Client: The target is a MarR family DNA-binding transcriptional regulator from Pseudorhizobium flavum, possibly just one domain of it: MPDDVRISGPVMLVLSALGATRNGICGNEILLTTGLDSGSLDPVLTQLERDGWVESDWEDIDPSELERPKRRLYALSDLGRSKTEQLLANLFQFAG

The starting nanobody is: EVQLVESGGGLVQPGGSLRLSCVGSGRVSRILIVGWYRQAPGQEPEFLARILIIGTTLYADSVKGRFTISRDLAKSTVYLQMDYLKPEDTAVYYCNAAILGDDDGAWGQGTQVTVSS

Computed backbone of the complex, before any changes:
């Protein structure tokens, strides 16, 4: 089994942004949602992808029809979604 | 199966304050982000503020410095404190929750805020 992802504030921010949609979103959209800078985001995405919590792929669109470069899109994997749900349950348990 | 209910709206004079509440029920442990939006008649909805469940906030430039979003996890409630209200703040205010695994999320029914002399 791979080691568990170390859970930090930046990791929770990225998971929240990715978990809010099933569609892939690009790195700039993650930055906007989380308020992180790119130096904080890149290591988190790299580690999450290595641990299988995040998947990424290029936009599936014809480059001749784009007015811009293809973007790399990121999304939670099934494993990442399950892990995020567990983290949220643990984080927000209270004597209620 | 998350439900949201807004409250705290009403009539207030210019320069006044209101505190809106958004109370969640159901599977609230799946909520990732709660946001406040408003919509005046004939206009598109406007984003105001959001809070991630871990506490990080973001504000629209139009309300920064006047509105404050906060939360009370024990009560499953998110607040919007609105200060220095202006007539242009008149709208129906909605809260929204982004929910893990649910692309539609949840919306409240809205609460009317009217700023008038």
């Amino acid at each position: 089994m791979p080691d568990d992802v170390r859970i930090s504030g930046p990791v929770m921010l990225v998971l929240s942004a990715l978990g809010a949609t099933r569609n892939g979103i690009c790195g700039n959209e993650i930055l906007l949602t989380t308020g992180l800078d790119s130096g904080s985001l890149d290591p988190v995405l790299t580690q999450l992808e290595r641990d299988g919590w995040v998947e990424s792929d290029w936009e599936d669109i014809d480059p001749s029809e784009l007015e811009r470069p293809k973007r790399r899109l990121y999304a939670l994997s099934d494993l990442g979604r399950s892990k995020t749900e567990q983290l949220l349950a643990n984080l927000f348990q209270f004597a209620g | 199966e998350v439900q949201l209910v807004e409250s705290g709206g009403g009539l207030v004079q210019p320069g006044g304050s209101l505190r809106l509440s958004c109370v969640g029920s159901g599977r609230v442990s799946r909520i990732l982000i709660v946001g406040w939006y408003r919509q005046a008649p004939g206009q598109e909805p406007e984003f105001l503020a959001r809070i991630l469940i871990i506490g990080t906030t973001l504000y629209a430039d139009s309300v920064k410095g006047r509105f404050t979003i906060s939360r009370d996890l024990a009560k499953s409630t998110v607040y919007l404190q609105m200060d220095y209200l202006k007539p242009e703040d008149t709208a129906v205010y909605y809260c929204n929750a982004a929910i893990l695994g649910d692309d539609d999320g949840a919306w409240g029914q809205g609460t009317q805020v009217t700023v008038s002399s």

Consultant: Every structure and every verdict on binding here comes from computation rather than experiment.

Client: Numbering the nanobody sequentially, what happens with I54L in CDR2 plus L100M and D103P in CDR3?

Consultant: Predicted affinity falls. Neither the starting design nor this mutant has a reliable placement on the target, so contacts cannot explain the drop. The starting sequence remains the working design.

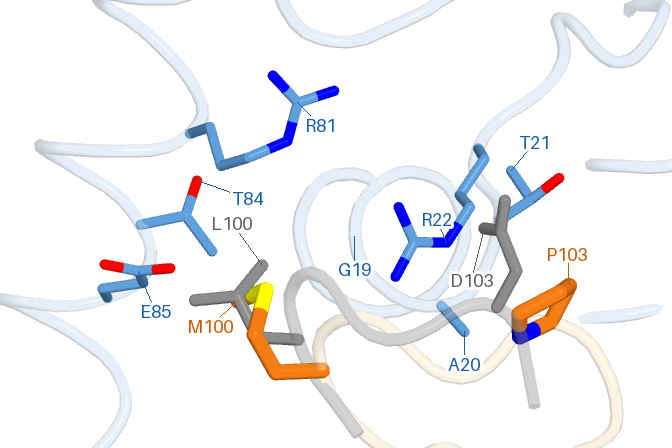
L100M and D103P near target G19, R22 and E85, with old side chains in gray, new ones in orange and target residues in blue. The close-ups each come from a single predicted structure, whose polar contacts are dashed; the text counts only contacts that most of the models share.

Client: What about S29T in CDR1, with I53V and I54S in CDR2?

Consultant: That combination is expected to hurt. It trims hydrophobic bulk from CDR2, but the binding geometry is still uncertain, and no single replacement can be blamed. None is kept.

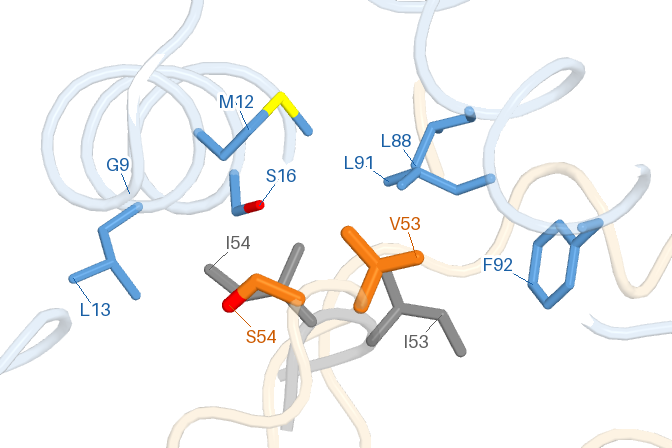
I53V and I54S beside target M12, L13, L88 and F92.

Client: And L100V alone?

Consultant: This lowers predicted affinity. Valine is shorter than leucine and branches closer to the backbone, but without a dependable model of either complex, I cannot point to a lost contact. Leucine stays.

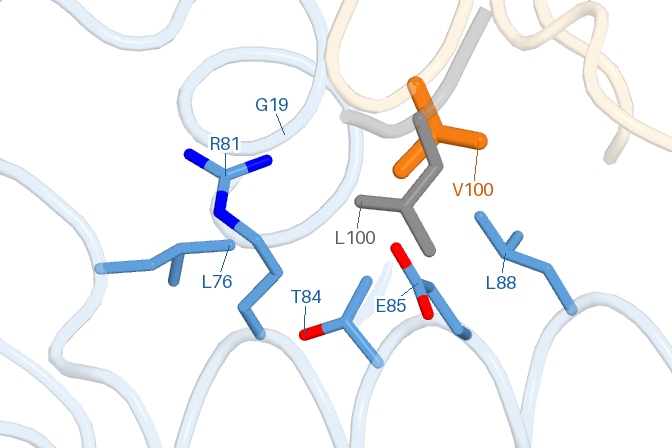
L100V with target G19, T84, E85 and L88.

Client: How does L58V in CDR2 fare?

Consultant: Predicted affinity rises sharply. The nanobody now settles into a credible pose, with its V58 resting against target T34. Valine may fit beside threonine's methyl group more comfortably than the longer leucine, though one small contact hardly explains so large a gain. This becomes the working design.

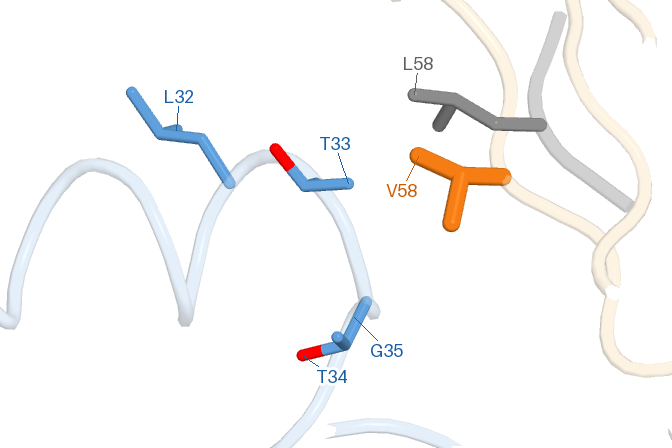
L58V near target L32, T33, T34 and G35.

Client: What does R50V, also in CDR2, do to it?

Consultant: It is expected to hurt badly. The nanobody's R50 hydrogen-bonds to the backbone of target L32 and T33 and also lies against T33. Valine has neither the reach nor the side-chain donors for that, and the mutant has no convincing pose. I infer that the arginine is an anchor, and it stays.

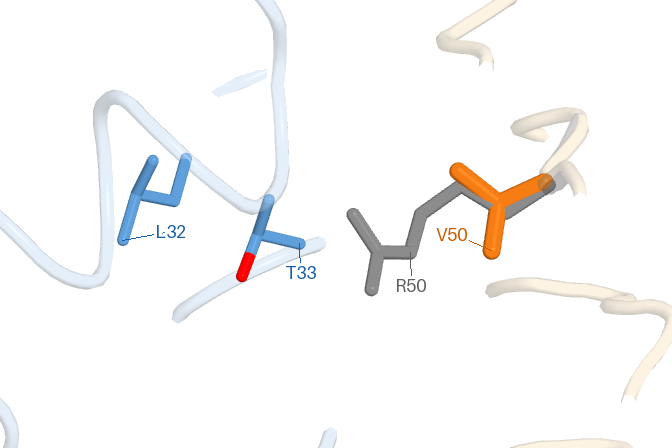
R50V laid onto the earlier design's pose, by target L32 and T33.

Client: Suppose I53V is made by itself.

Consultant: Then predicted affinity rises. The nanobody's I53 contacts target M12 and L88, whereas V53 meets L88, L91 and F92, a hydrophobic patch on one helix. The smaller side chain may nestle there more easily, even though the nanobody's I33 loses its firm contact with target S16. V53 joins the working design. This replacement was also in an earlier unfavorable trio, so a group's outcome need not apply to each member.

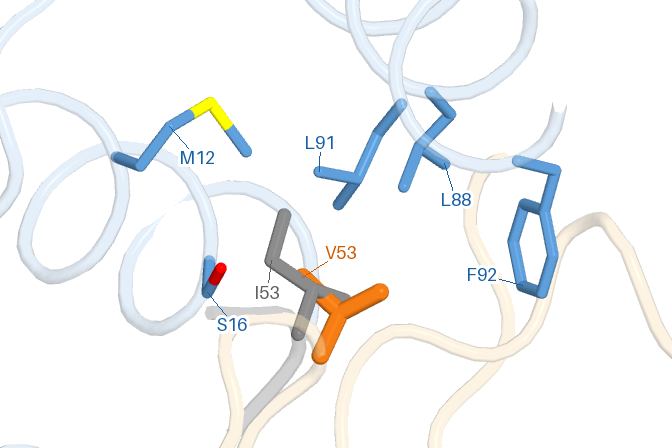
I53V among target M12, L88, L91 and F92.

Client: Does L100I make a difference?

Consultant: It is expected to hurt. The nanobody's L100 sits against target G19, T84, E85 and L88. Isoleucine keeps the last three but trades G19 for R81. The two side chains are the same size, so shape probably matters: branching next to the backbone, which valine shares, may suit this spot less well. Leucine is retained.

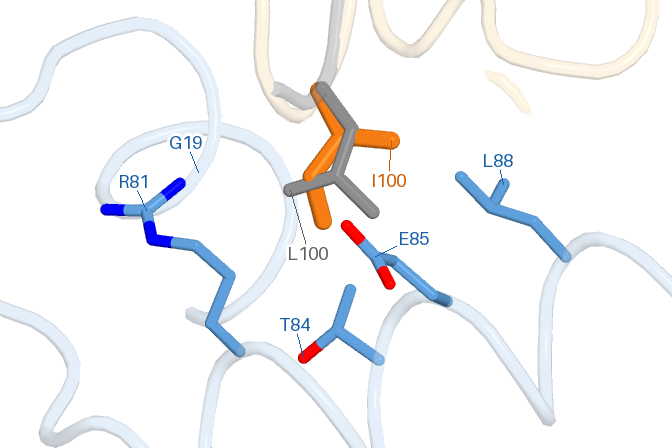
L100I with target G19, R81, T84, E85 and L88.

Client: What comes of S29D, I54T and D103L together?

Consultant: A steep fall in predicted affinity. The nanobody's S29 lies against target F92, while aspartate only grazes L88. Its I54 covers target G9, M12 and L13, while threonine reaches just M12. At position 103, leucine keeps target R22 and adds T21, but removes a negative charge beside that arginine. Poorer coverage of hydrophobic surface is a plausible cause, though the three effects cannot be separated. All are dropped.

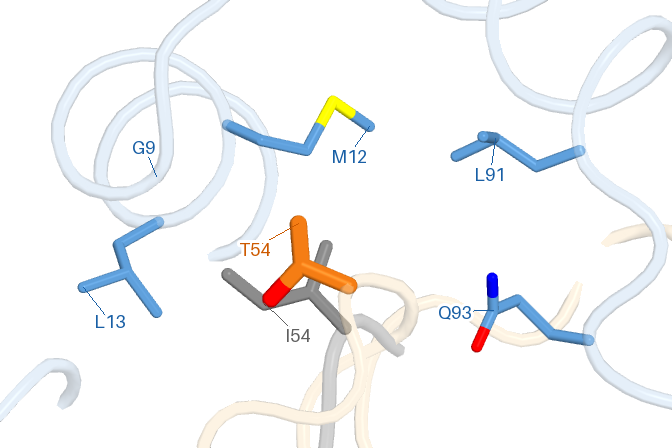
I54T beside target G9, M12 and L13.

Client: And I33S in CDR1, with I54V and T57L in CDR2?

Consultant: These are expected to hurt a great deal, and no trustworthy pose remains. In the working design, I33 only brushes target S16, A20 and T33, I54 covers target G9, M12 and L13, and T57 has no consistent contact. Shrinking both isoleucines may leave gaps, but this mutant cannot show which replacement matters. The working design stands.

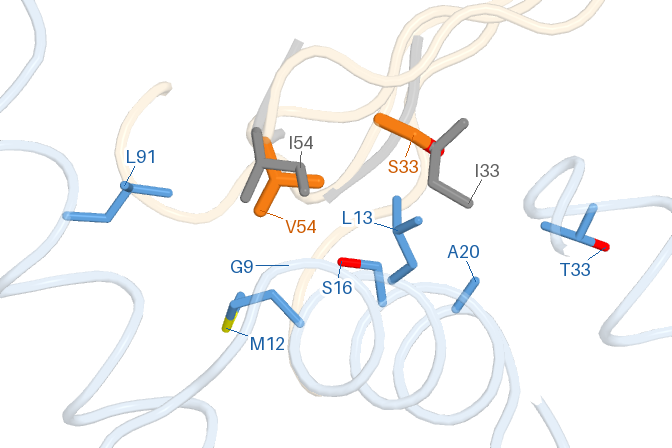
I54V and I33S laid onto the earlier design's pose, near target M12, L13, S16 and A20.

Client: What is the prediction for L52Q in CDR2?

Consultant: Affinity is predicted to fall sharply. The nanobody's L52 fits against target L13 and T34, and with glutamine the complex can no longer be modelled with confidence. A polar amide is probably a poor partner for that largely nonpolar surface. The replacement is discarded.

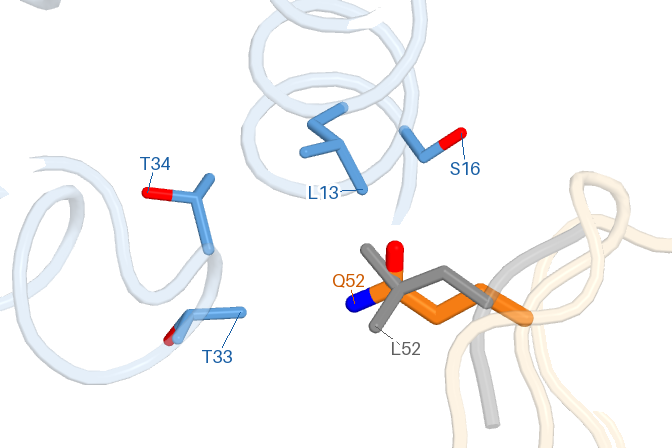
L52Q near target L13, S16, T33 and T34.

Client: How about L52P, V58H and L100F?

Consultant: Predicted affinity drops far below the working design's. All three positions touch the target: L52 at L13 and T34, V58 at T34, and L100 at G19, T84, E85 and L88. Proline restricts the backbone and the other two add rings, so any of them could explain why the pose becomes uncertain. None carries forward.

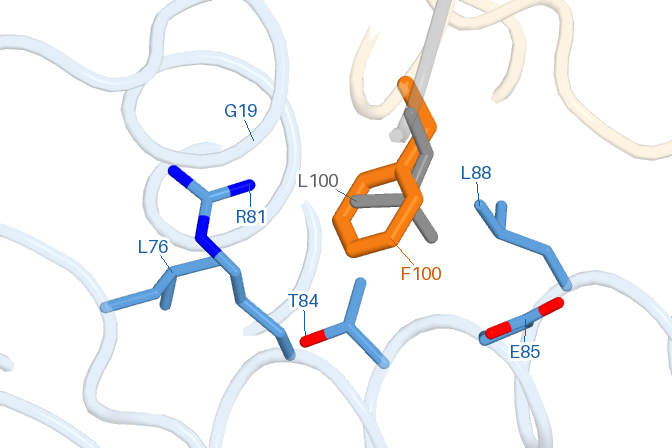
L100F with target G19, T84, E85 and L88.

Client: What does R30K in CDR1 do?

Consultant: Predicted affinity is essentially unchanged. The nanobody's R30 forms a salt bridge with target E85, and lysine forms it too. Either long, positive side chain appears able to reach the glutamate, although that does not tell us how much the bridge is worth. The working design keeps R30.

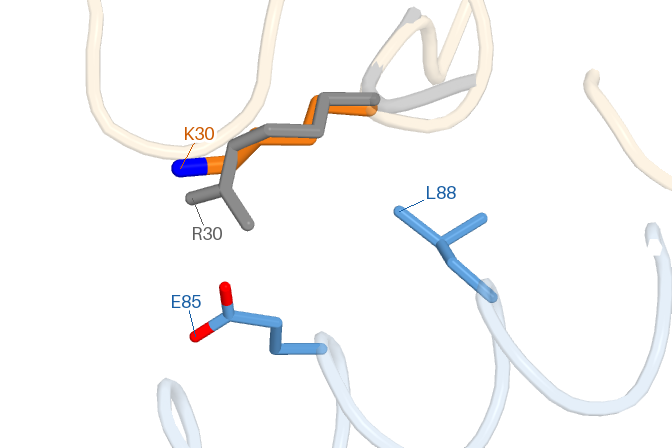
R30K beside target E85 and L88.

Client: And L100Y?

Consultant: Tyrosine is expected to hurt severely. Leucine's contacts with target G19, T84, E85 and L88 give way to an unresolved pose. The space between those two helices may be too tight for an aromatic ring, which would also fit the mutant containing L100F. Leucine remains.

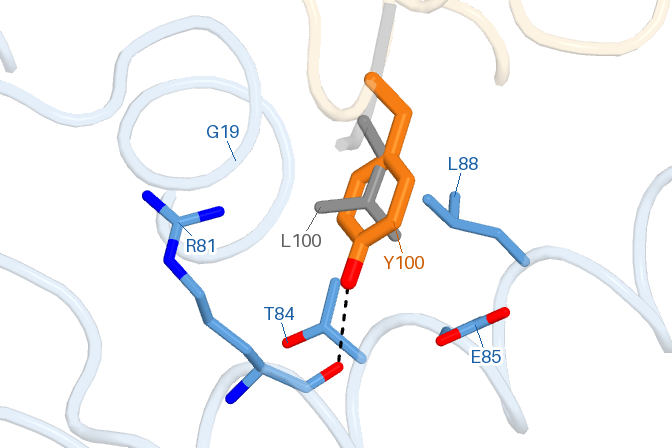
L100Y among target G19, R81, T84, E85 and L88.

Client: What if I33S is the only replacement?

Consultant: Predicted affinity still plunges, and the pose is no longer dependable. The nanobody's I33 makes only glancing contact with target S16, A20 and T33, so those contacts do not explain the size of the loss. Its bulk may support the neighboring binding loops. It is kept, and this replacement could account for the earlier trio that included it.

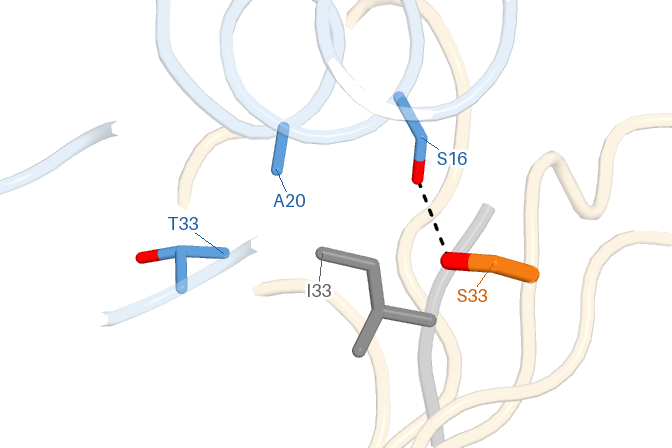
I33S near target S16, A20 and T33.

Client: How does A98P in CDR3 turn out?

Consultant: It is expected to hurt greatly. The nanobody's A98 rests on target A20, one methyl group against another, and the proline mutant has no clear placement. Proline adds bulk and removes a backbone hydrogen-bond donor, so it may crowd the contact or distort the base of CDR3. Alanine stays.

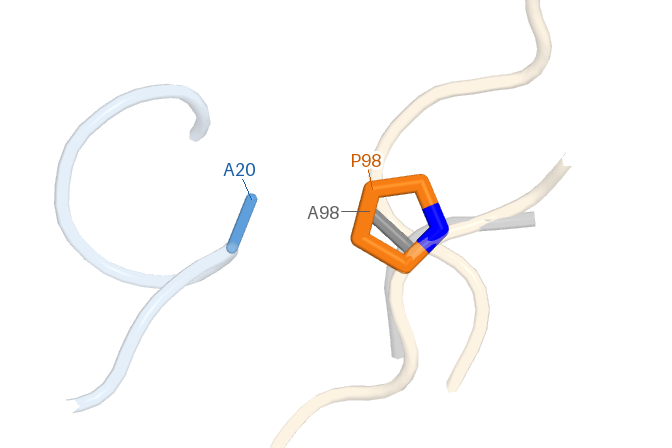
A98P facing target A20.

Client: What about V53F, A98I and D103Q?

Consultant: Together they cause a large fall in predicted affinity and leave no credible pose. In the working design, V53 meets target L88, L91 and F92, A98 meets A20, and D103 meets R22. The first two replacements enlarge small side chains and the third removes a charge. Crowding is a reasonable guess, but none is tested alone, and none is adopted.

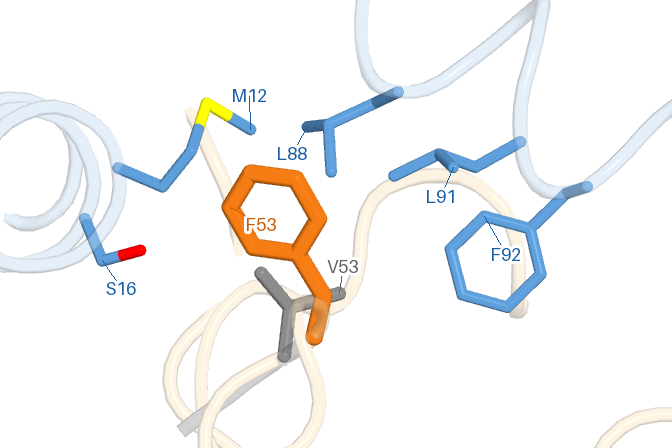
V53F with target M12, L88, L91 and F92.

Client: And R30G with L52F and T56I?

Consultant: This set is expected to help. The nanobody's F52 keeps leucine's contacts with target L13 and T34 and adds S16 and T33. In CDR2, I56 meets target L13 as threonine did, but with a wholly nonpolar side chain. The nanobody's I33 also regains firm contact with target S16. Meanwhile, G30 gives up the salt bridge to target E85 and only skims L88. Broader hydrophobic packing may outweigh the lost bridge, though the credit belongs to the set. All three enter the working design.

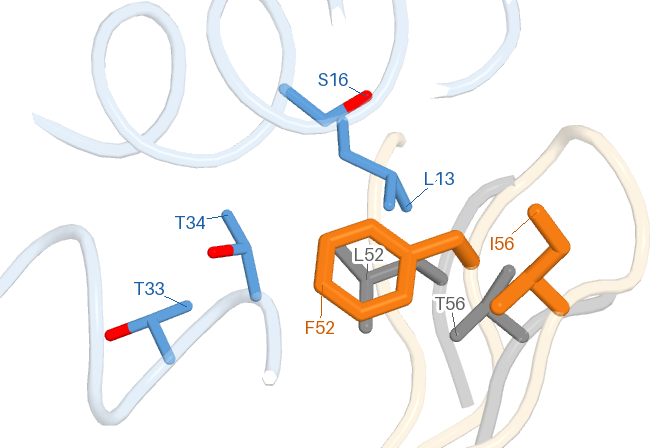
L52F and T56I near target L13, S16, T33 and T34.

Client: What follows from L32M in CDR1, with R50Y and V53I?

Consultant: Predicted affinity falls steeply, and the placement becomes unreliable. The nanobody's L32 had been against target S16, G19 and L88, its R50 bonded to the backbone of target L32 and T33, and its V53 against target L88 and L91. Losing the arginine and reversing I53V are both suspect, given the earlier single replacements, while methionine's effect is unknown. The working design is unchanged.

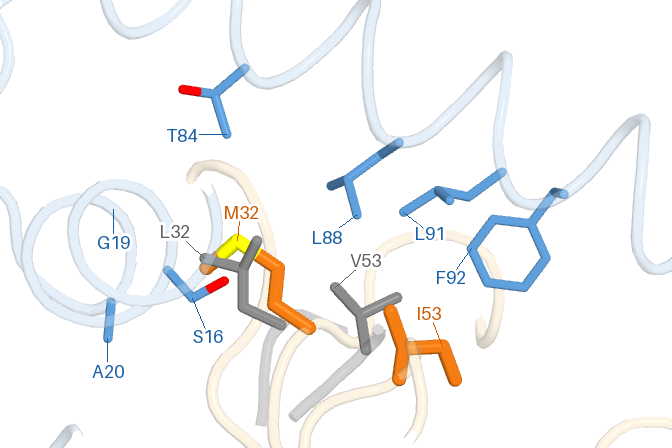
L32M and V53I laid onto the earlier design's pose, near target S16, G19, L88 and L91.

Client: Which design is best overall?

Consultant: The one carrying R30G, L52F, I53V, T56I and L58V. Its predicted affinity is far above the starting design's, although confidence in the modelled interface is only moderate.

Its sequence is: EVQLVESGGGLVQPGGSLRLSCVGSGRVSGILIVGWYRQAPGQEPEFLARIFVIGITVYADSVKGRFTISRDLAKSTVYLQMDYLKPEDTAVYYCNAAILGDDDGAWGQGTQVTVSS

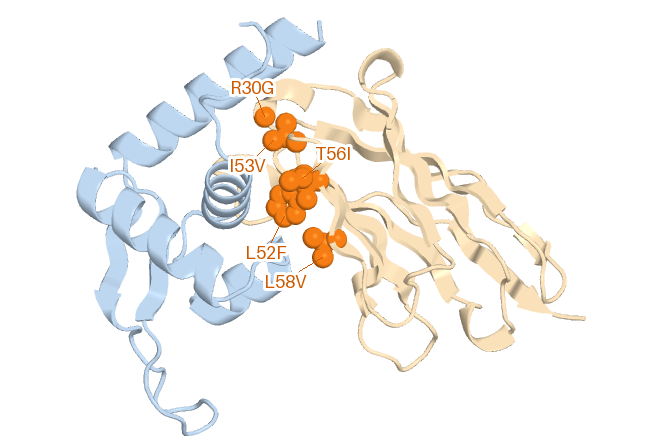
The whole final complex, with the target in pale blue, the nanobody in pale orange and side chains that differ from the start as orange spheres.

Client: So what does this target want from a binder?

Consultant: The predictions favor closely fitted hydrophobic side chains against its helices, with hydrogen bonds at the edges. In the nanobody's CDR2, F52, I54 and I56 gather around target L13, and compact V53 meets target L88 and L91. Valine is favored over leucine at 58, though its contact with target T34 is not evident in the final model. In CDR1, S29 lies against target F92, L32 against target S16, G19 and L88, and I33 against S16. In CDR3, small A98 faces target A20, while L100 contacts target G19, R81, T84, E85 and L88.

For polar contacts, the predictions favor keeping the nanobody's R50, which bonds to the backbone of target L32 and T33. The final model also has the backbone of the nanobody's G101 hydrogen-bonding to target G19 and R22, and its D103 to target T21 and the R22 backbone. The salt bridge to target E85 appears dispensable, at least alongside F52 and I56.

The single replacements argue against serine at 33, valine at 50, glutamine at 52, proline at 98, and valine, isoleucine or tyrosine at 100. Shrinking I54 or putting large side chains at 53 or 98 also looks unfavorable, but that evidence comes only from combined replacements.